The target was a Nif11 domain-containing protein from Bacteroidota, possibly a single domain of the full protein. Its site consisted of helical surfaces and neighbouring loops, and the binder was an antibody Fv.

Target sequence: MVEVFKTNVKYQEEANGIIDHIRNAFDGYDANFDLEDCDKILRVCSQTKKIDAESIIKIVQNSGFDAEVLDEDTKILTSGFSDIKSDLIILTTSLSFLVL

Starting antibody: VH: EVQLLESGGGLVQPGGSLRLSCAASGFTISSYEMSWVRQAPGKGLEWVSSILSSSGTIYYADSVKGRFTISRDNSKNTLYLQMNSLRAEDTAVYYCARFIDPASSSSDEMDVWGQGTTVTVSS VL: QAVLTQPASLSASPGASASLTCTLRSGISVGFNLIYWYQQKPGSPPQYLLRYKSDSRKQQGSGVPSRFSGSKDASANAGILLISGLQSEDEADYYCMIWDKILYVFGGGTKLTVL

A model of the two together, with the target as the first chain:
Amino acid sequence: MVEVFKTNVKYQEEANGIIDHIRNAFDGYDANFDLEDCDKILRVCSQTKKIDAESIIKIVQNSGFDAEVLDEDTKILTSGFSDIKSDLIILTTSLSFLVL
Amino acid sequence: EVQLLESGGGLVQPGGSLRLSCAASGFTISSYEMSWVRQAPGKGLEWVSSILSSSGTIYYADSVKGRFTISRDNSKNTLYLQMNSLRAEDTAVYYCARFIDPASSSSDEMDVWGQGTTVTVSS
Amino acid sequence: QAVLTQPASLSASPGASASLTCTLRSGISVGFNLIYWYQQKPGSPPQYLLRYKSDSRKQQGSGVPSRFSGSKDASANAGILLISGLQSEDEADYYCMIWDKILYVFGGGTKLTVL
């Protein structure tokens, strides 16, 4: 299970702090940032659990920033190599967080 | 006017149950994270439980997990705290609260707290 | 070990300044946390004062006088509430709060006496 967020996080140190909070707050969650993306993309994943997007947004907000869930059409566009139907995107994100 | 009004406190025996209510006016509770916070006599504030606005995800303090249940009735704009298996250490004033949103940009944003309702657990 | 530690009491004279500390437990960095501050007068619910992450990420509560301000002491791993120009109505209990691992955590509170 994977959820993708647009954020306004600017600096790697703050991104690392948010990642650590997510890992500590939720057993089995992991996260990464793509701060080179214009949308400052946060990806949150779990092998076994649905991602609680509202709680993730709250963590980012408590760090002094903002986040919103990236819609399905925007996720497809930001993958850069995908004109793929949503089913294939789900399969890709479930198998590897490095394949979009 | 934004207000919260707690009710349902009282005297109960250890092992008893009590249901607290928090009536909200001036805003829709399902649009906000809502919380219960308690304060034992002469002691500090202790967060008890929260319910998130859109997901409805619920969190509890370890001290009440498995004994207390937070819920809301959106048609009545009311938050509840069902308290079971009450202990002497649950004796406190119970506040209903809407904490200020960390994303709020308005300097006019404030927390909303009720006046509190008193729960006494004594044999 | 308590997540947030505040001194139980503090006294200061009218017109002076009070510096109230909120020390975070080892393993929780003050630099990465948004510190909330609350005032509580006897018989009343708590009231929000301000929150502080950094000088560029802070917010004053509505109607809270500018003589209340937040800061941090990184070497002590502590948030600080500064109250300057103390007035008799500032006599109250003061709590810090953080959101740690999806849980709200309050400090034990500091009773400020204005003599």

Nothing was assayed: all structures and effects on binding were computed predictions. Heavy- and light-chain residues carry the prefixes H: and L:, target residues have none, and numbering is sequential along each chain. Each candidate was made from the best design so far, called the parent, and compared with it.

At the start, serines in CDR-H2 hydrogen-bonded to E54, H:E33 formed a salt bridge with K58, and CDR-H3 rested against Q61. L:W99 lay across K58, I59 and N62, L:I102 met F26, and CDR-L2 reached S63 through F65.

The first candidate combined H:S54G, H:E109K and L:F32K. In their presence, predicted binding appeared greatly diminished. H:S54 had hydrogen-bonded to E54 through both backbone and hydroxyl, whereas H:E109 had no stable contact and L:F32 only grazed H21. Losing the hydroxyl may have mattered, but the candidate could not be placed reliably on the target, leaving the cause unresolved.

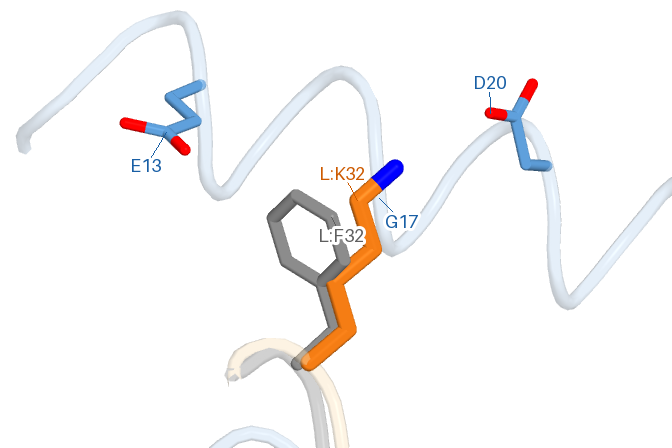
L:F32K is overlaid on the parent's pose near E13, G17 and D20, with the old side chain gray, the new one orange and target residues blue. Dashes in these pictures mark polar contacts in a single prediction; the text follows the consensus of the predictions, so the two can differ.

For H:L52I, H:Y59L and L:Y36A, the affinity prediction was a steep decline from the parent. H:L52 had packed against E54 and S55, H:Y59 had hydrogen-bonded to S55, and L:Y36 had brushed N62. Leucine cannot replace a tyrosine's hydrogen bond, although without a dependable pose no single substitution could be blamed.

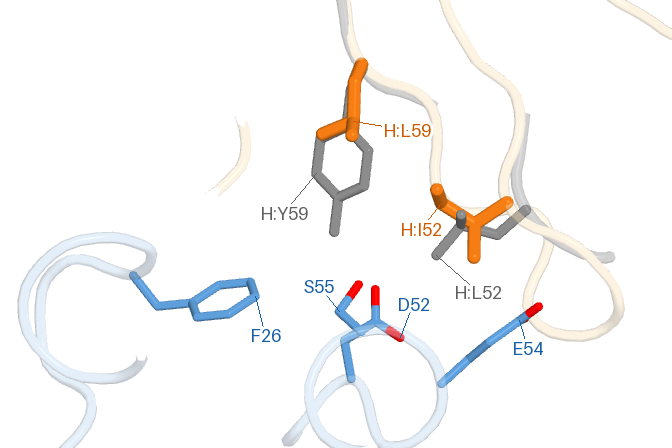
H:L52I and H:Y59L are overlaid on the parent's pose beside F26, D52, E54 and S55.

L:K53N raised predicted affinity sharply, and this candidate became the parent. The CDR-L2 lysine had hydrogen-bonded to the backbone of S63. Asparagine instead sat against G64, while L:L34 gained a backbone-to-backbone hydrogen bond with N62. The shorter, neutral side chain plausibly let the light chain settle closer to the end of the helix.

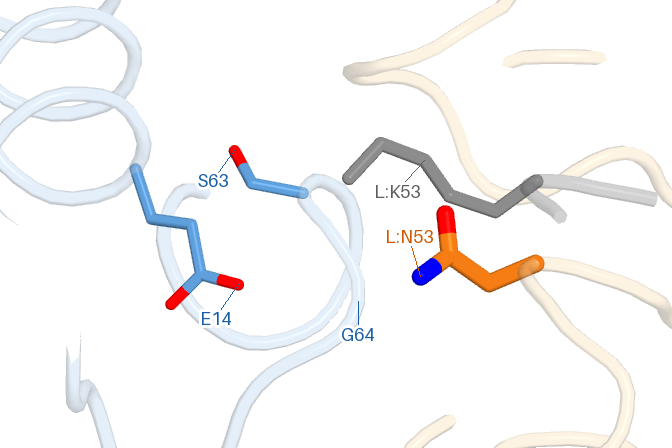
L:K53N is shown with E14, S63 and G64.

Next, H:S55G, H:T57S and L:L34N were examined, and modelled binding was greatly diminished. Glycine gave up the hydrogen bonds and packing between H:S55 and E54, while H:S57 kept the bond to D52 without threonine's packing. L:N34 preserved the N62 contacts and added a bond to the Q61 backbone, but L:F32 lost contact with E13. The added bond apparently could not offset these losses.

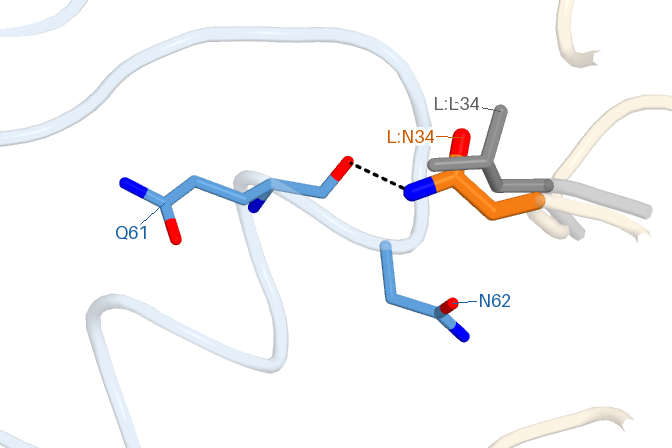
L:L34N is shown with Q61 and N62.

With H:L52N, L:F32S and L:K101W, predicted target engagement was far below the parent's. All the replaced residues had provided packing: H:L52 against E54 and S55, L:F32 against E13, E14 and G17, and L:K101 against N24 and A25. No trustworthy pose emerged, so lost packing and crowding by tryptophan remained only possible explanations.

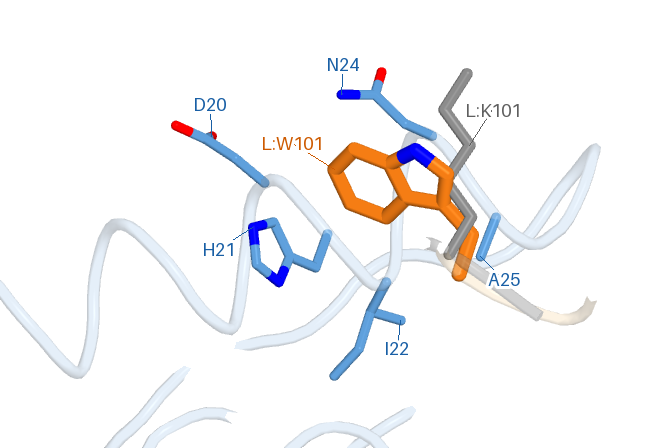
L:K101W is overlaid on the parent's pose near D20, H21, I22, N24 and A25.

Applied to CDR-H3, H:D101H and H:P102Q were predicted to be detrimental to binding. Histidine packed against K58 where aspartate had only skimmed Q61, but glutamine retained little of proline's contact with Q61. New hydrogen bonds formed elsewhere to D52 and N62, yet N62 lost its packing with L:L34 and its bond to L:Y36. This suggested that additional polar contacts need not compensate for a looser fit.

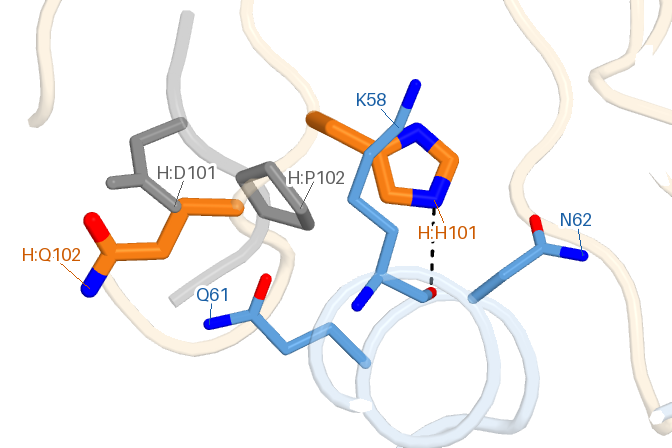
H:D101H and H:P102Q are shown with K58, Q61 and N62.

In the presence of L:I102L and L:Y104W, both in CDR-L3, predicted binding appeared enhanced, and the pair was carried forward. Leucine reached A25 as well as F26, and tryptophan replaced tyrosine's hydrogen bond to K58 with packing. A broad aromatic ring can cover lysine's hydrocarbon stem, so better nonpolar coverage may have outweighed the contacts lost between H:L52 and S55 and between L:K101 and A25.

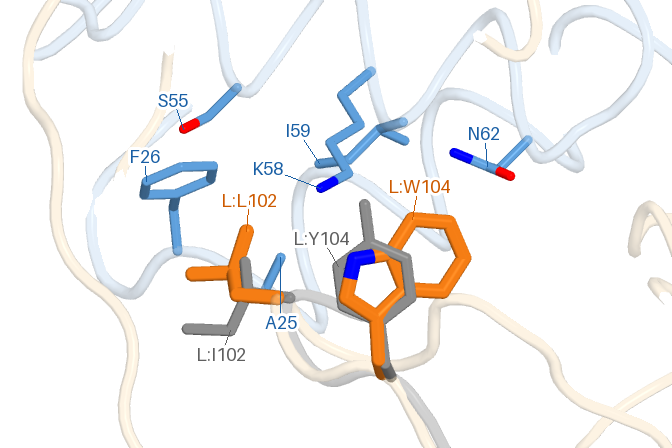
L:I102L and L:Y104W are shown with A25, F26, S55, K58, I59 and N62.

For H:D108N, computed affinity showed no real departure from the parent, which was retained. The CDR-H3 aspartate had made no lasting contact, whereas asparagine hydrogen-bonded to K58, Q61 and N62. Polar groups must shed water to pair with each other, and that cost may have cancelled the benefit.

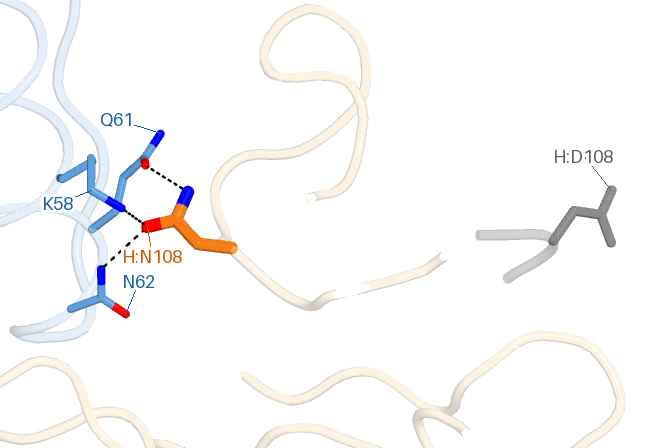
H:D108N is shown with K58, Q61 and N62, with the parent overlaid on the candidate's pose.

On its own, H:T57S left predicted affinity essentially unchanged and was not adopted. Serine kept the hydrogen bond to D52 but lost the packing against it, suggesting that threonine's methyl group contributed little.

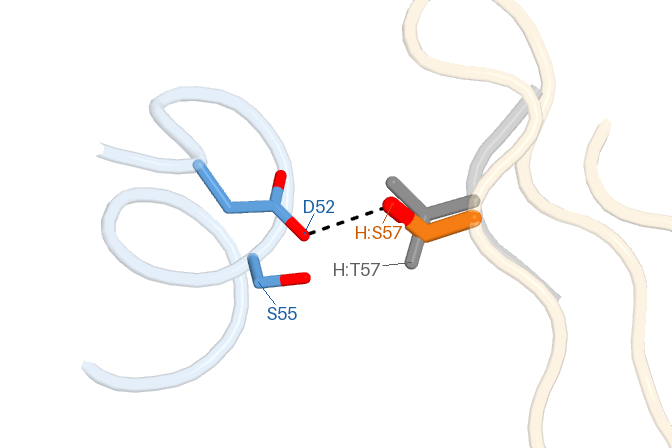
H:T57S is shown with D52 and S55.

When H:L52S, H:T57S and L:R57N were examined together, modelled binding was enhanced, and all three entered the parent. H:S52 replaced leucine's packing against E54 with a hydrogen bond, and H:S57 bonded to E54 as well as D52. Meanwhile, H:S53 released E54 and H:S54 lost its backbone bond to it. L:N57 kept the bond to the G64 backbone but gave up arginine's packing against G64 and F65 and its salt bridge with D66. Elsewhere, H:Y59 gained packing against K58, and L:W104 against N62.

Small hydroxyl side chains plausibly suited the E54 carboxylate. Because H:T57S alone had been neutral, the gain seemed to require at least one of its companions.

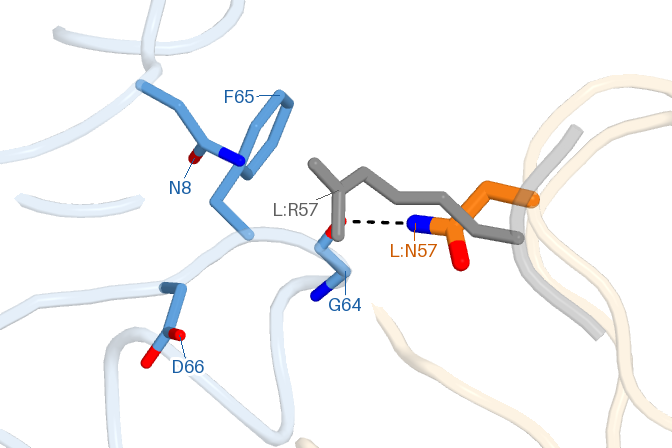
L:R57N is shown with N8, G64, F65 and D66.

The effect of L:L102A on predicted target engagement was a large reduction. Leucine had covered A25, F26 and I59, and with alanine the complex could no longer be modelled reliably. A methyl group was probably too short to reach across this hydrophobic patch.

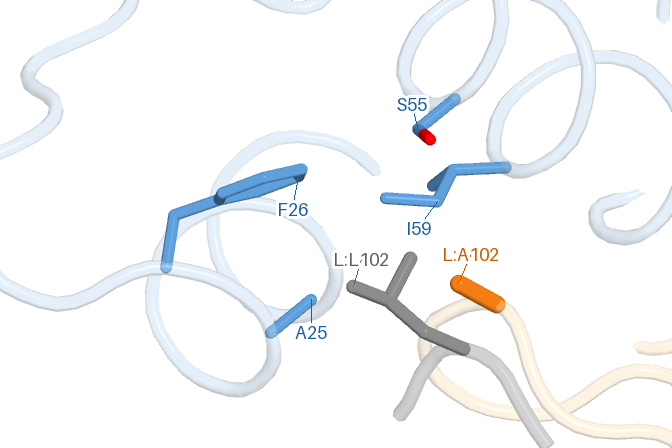
L:L102A is overlaid on the parent's pose beside A25, F26, S55 and I59.

Applied to the same parent, H:P102Y was predicted to be about neutral for binding and was set aside. Tyrosine preserved proline's packing against Q61 and added a hydrogen bond to the F65 backbone. Together with the earlier glutamine, this hinted that keeping the Q61 contact mattered more than adding polarity.

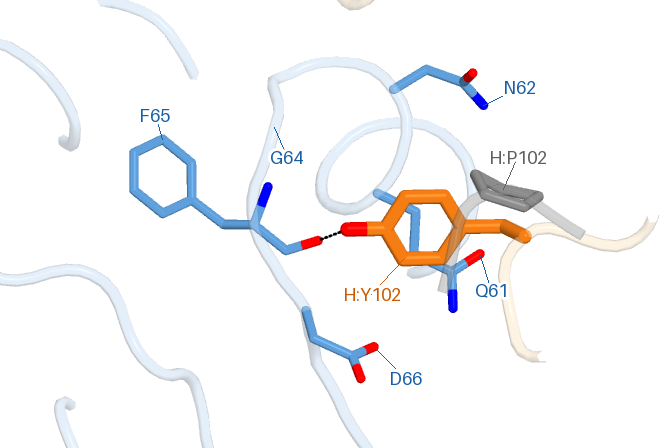
H:P102Y is shown with Q61, N62, G64, F65 and D66.

In the presence of H:S52R, L:N57R and L:W104Y, predicted binding appeared much diminished. H:R52 traded serine's bond to E54 for packing there and a bond to S55, while placing a positive charge near K58. L:R57 regained the D66 salt bridge and loop packing, and L:Y104 exchanged packing against K58 and N62 for a bond to K58. The pose shifted: E54 bonds moved from H:S57 to neighbouring serines, and H:Y59 lost its bond to S55. Charge repulsion was a plausible contributor, though it was not isolated from the two reversions.

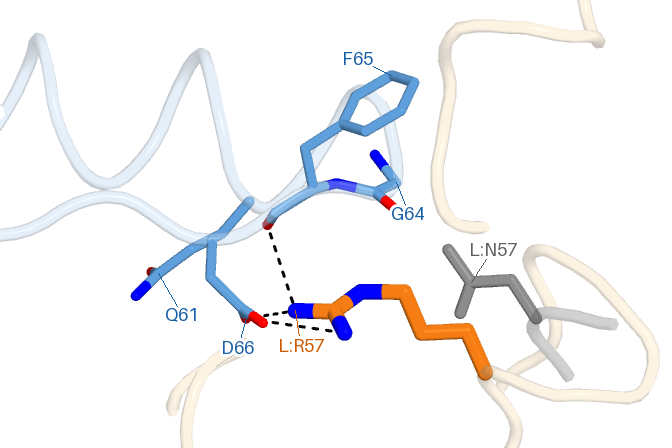
L:N57R is shown with Q61, G64, F65 and D66.

For H:S52T, H:Y59N and L:F32H, computed affinity fell far below the parent's. Threonine kept the bond to E54, but H:N59 lost tyrosine's contacts with S55 and K58. L:H32 stayed against G17, left E13 and bonded to H21 through its backbone. Other contacts appeared at H21 and S63, while H:S57 lost a bond to E54, and L:L34 and L:Y36 lost theirs to N62. Gains at the edge apparently did not repay losses at the centre.

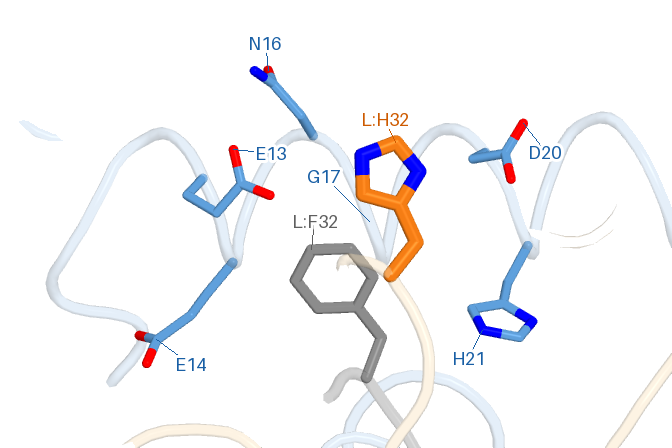
L:F32H is shown with E13, E14, N16, G17, D20 and H21.

L:L34Q and L:L102F were then examined, and modelled binding was greatly diminished. L:L34 had held N62 through packing and a backbone bond, while L:L102 had fitted against A25, F26 and I59. Phenylalanine may have been too bulky, or glutamine too polar, but there was no reliable pose to distinguish these possibilities.

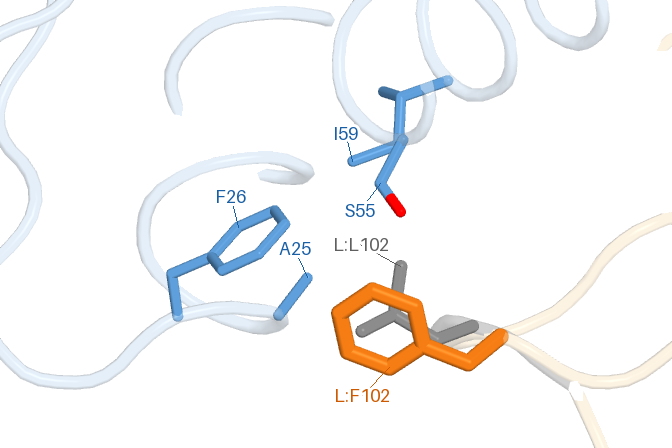
L:L102F is overlaid on the parent's pose beside A25, F26, S55 and I59.

The best design overall carried H:L52S, H:T57S, L:K53N, L:R57N, L:I102L and L:Y104W. It was predicted to bind far better than the starting antibody, with a confidently modelled interface.

Final antibody: VH: EVQLLESGGGLVQPGGSLRLSCAASGFTISSYEMSWVRQAPGKGLEWVSSISSSSGSIYYADSVKGRFTISRDNSKNTLYLQMNSLRAEDTAVYYCARFIDPASSSSDEMDVWGQGTTVTVSS VL: QAVLTQPASLSASPGASASLTCTLRSGISVGFNLIYWYQQKPGSPPQYLLRYNSDSNKQQGSGVPSRFSGSKDASANAGILLISGLQSEDEADYYCMIWDKLLWVFGGGTKLTVL

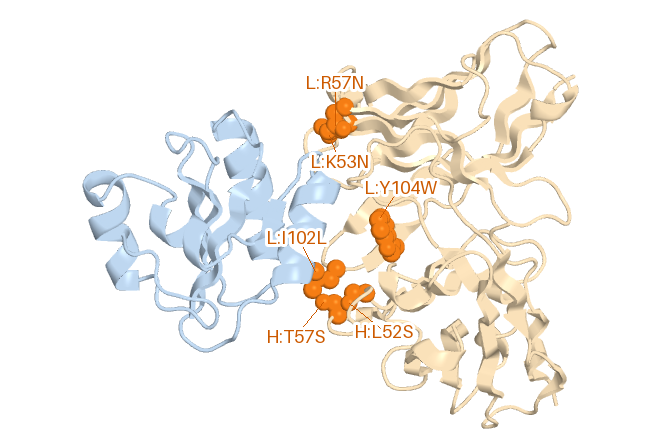
The final complex is shown with the target pale blue, the antibody pale orange and the substituted side chains as orange spheres.

Against this target, the predictions favored small hydroxyl side chains around acidic D52 and E54, supplied by H:S52, H:S54 and H:S57. Along the helix, they favored an acidic partner for K58 in H:E33, aromatic packing from H:Y59, L:W99 and L:W104, and contact with Q61 from H:P102 or a tyrosine there. L:L34 and L:Y36 held N62, while L:F32 covered E13 and G17. The clearest single-position preferences were neutral L:N53 over lysine beside G64, and aliphatic L:L102 over alanine on A25, F26 and I59.

The predictions argued against shrinking that leucine. Less certainly, since the substitutions came in groups, they also disfavored enlarging it, putting glycine in place of the CDR-H2 serines, bringing positive charge near K58, or replacing H:Y59, L:F32 or L:L34. Extra hydrogen bonds alone did not ensure better predicted binding.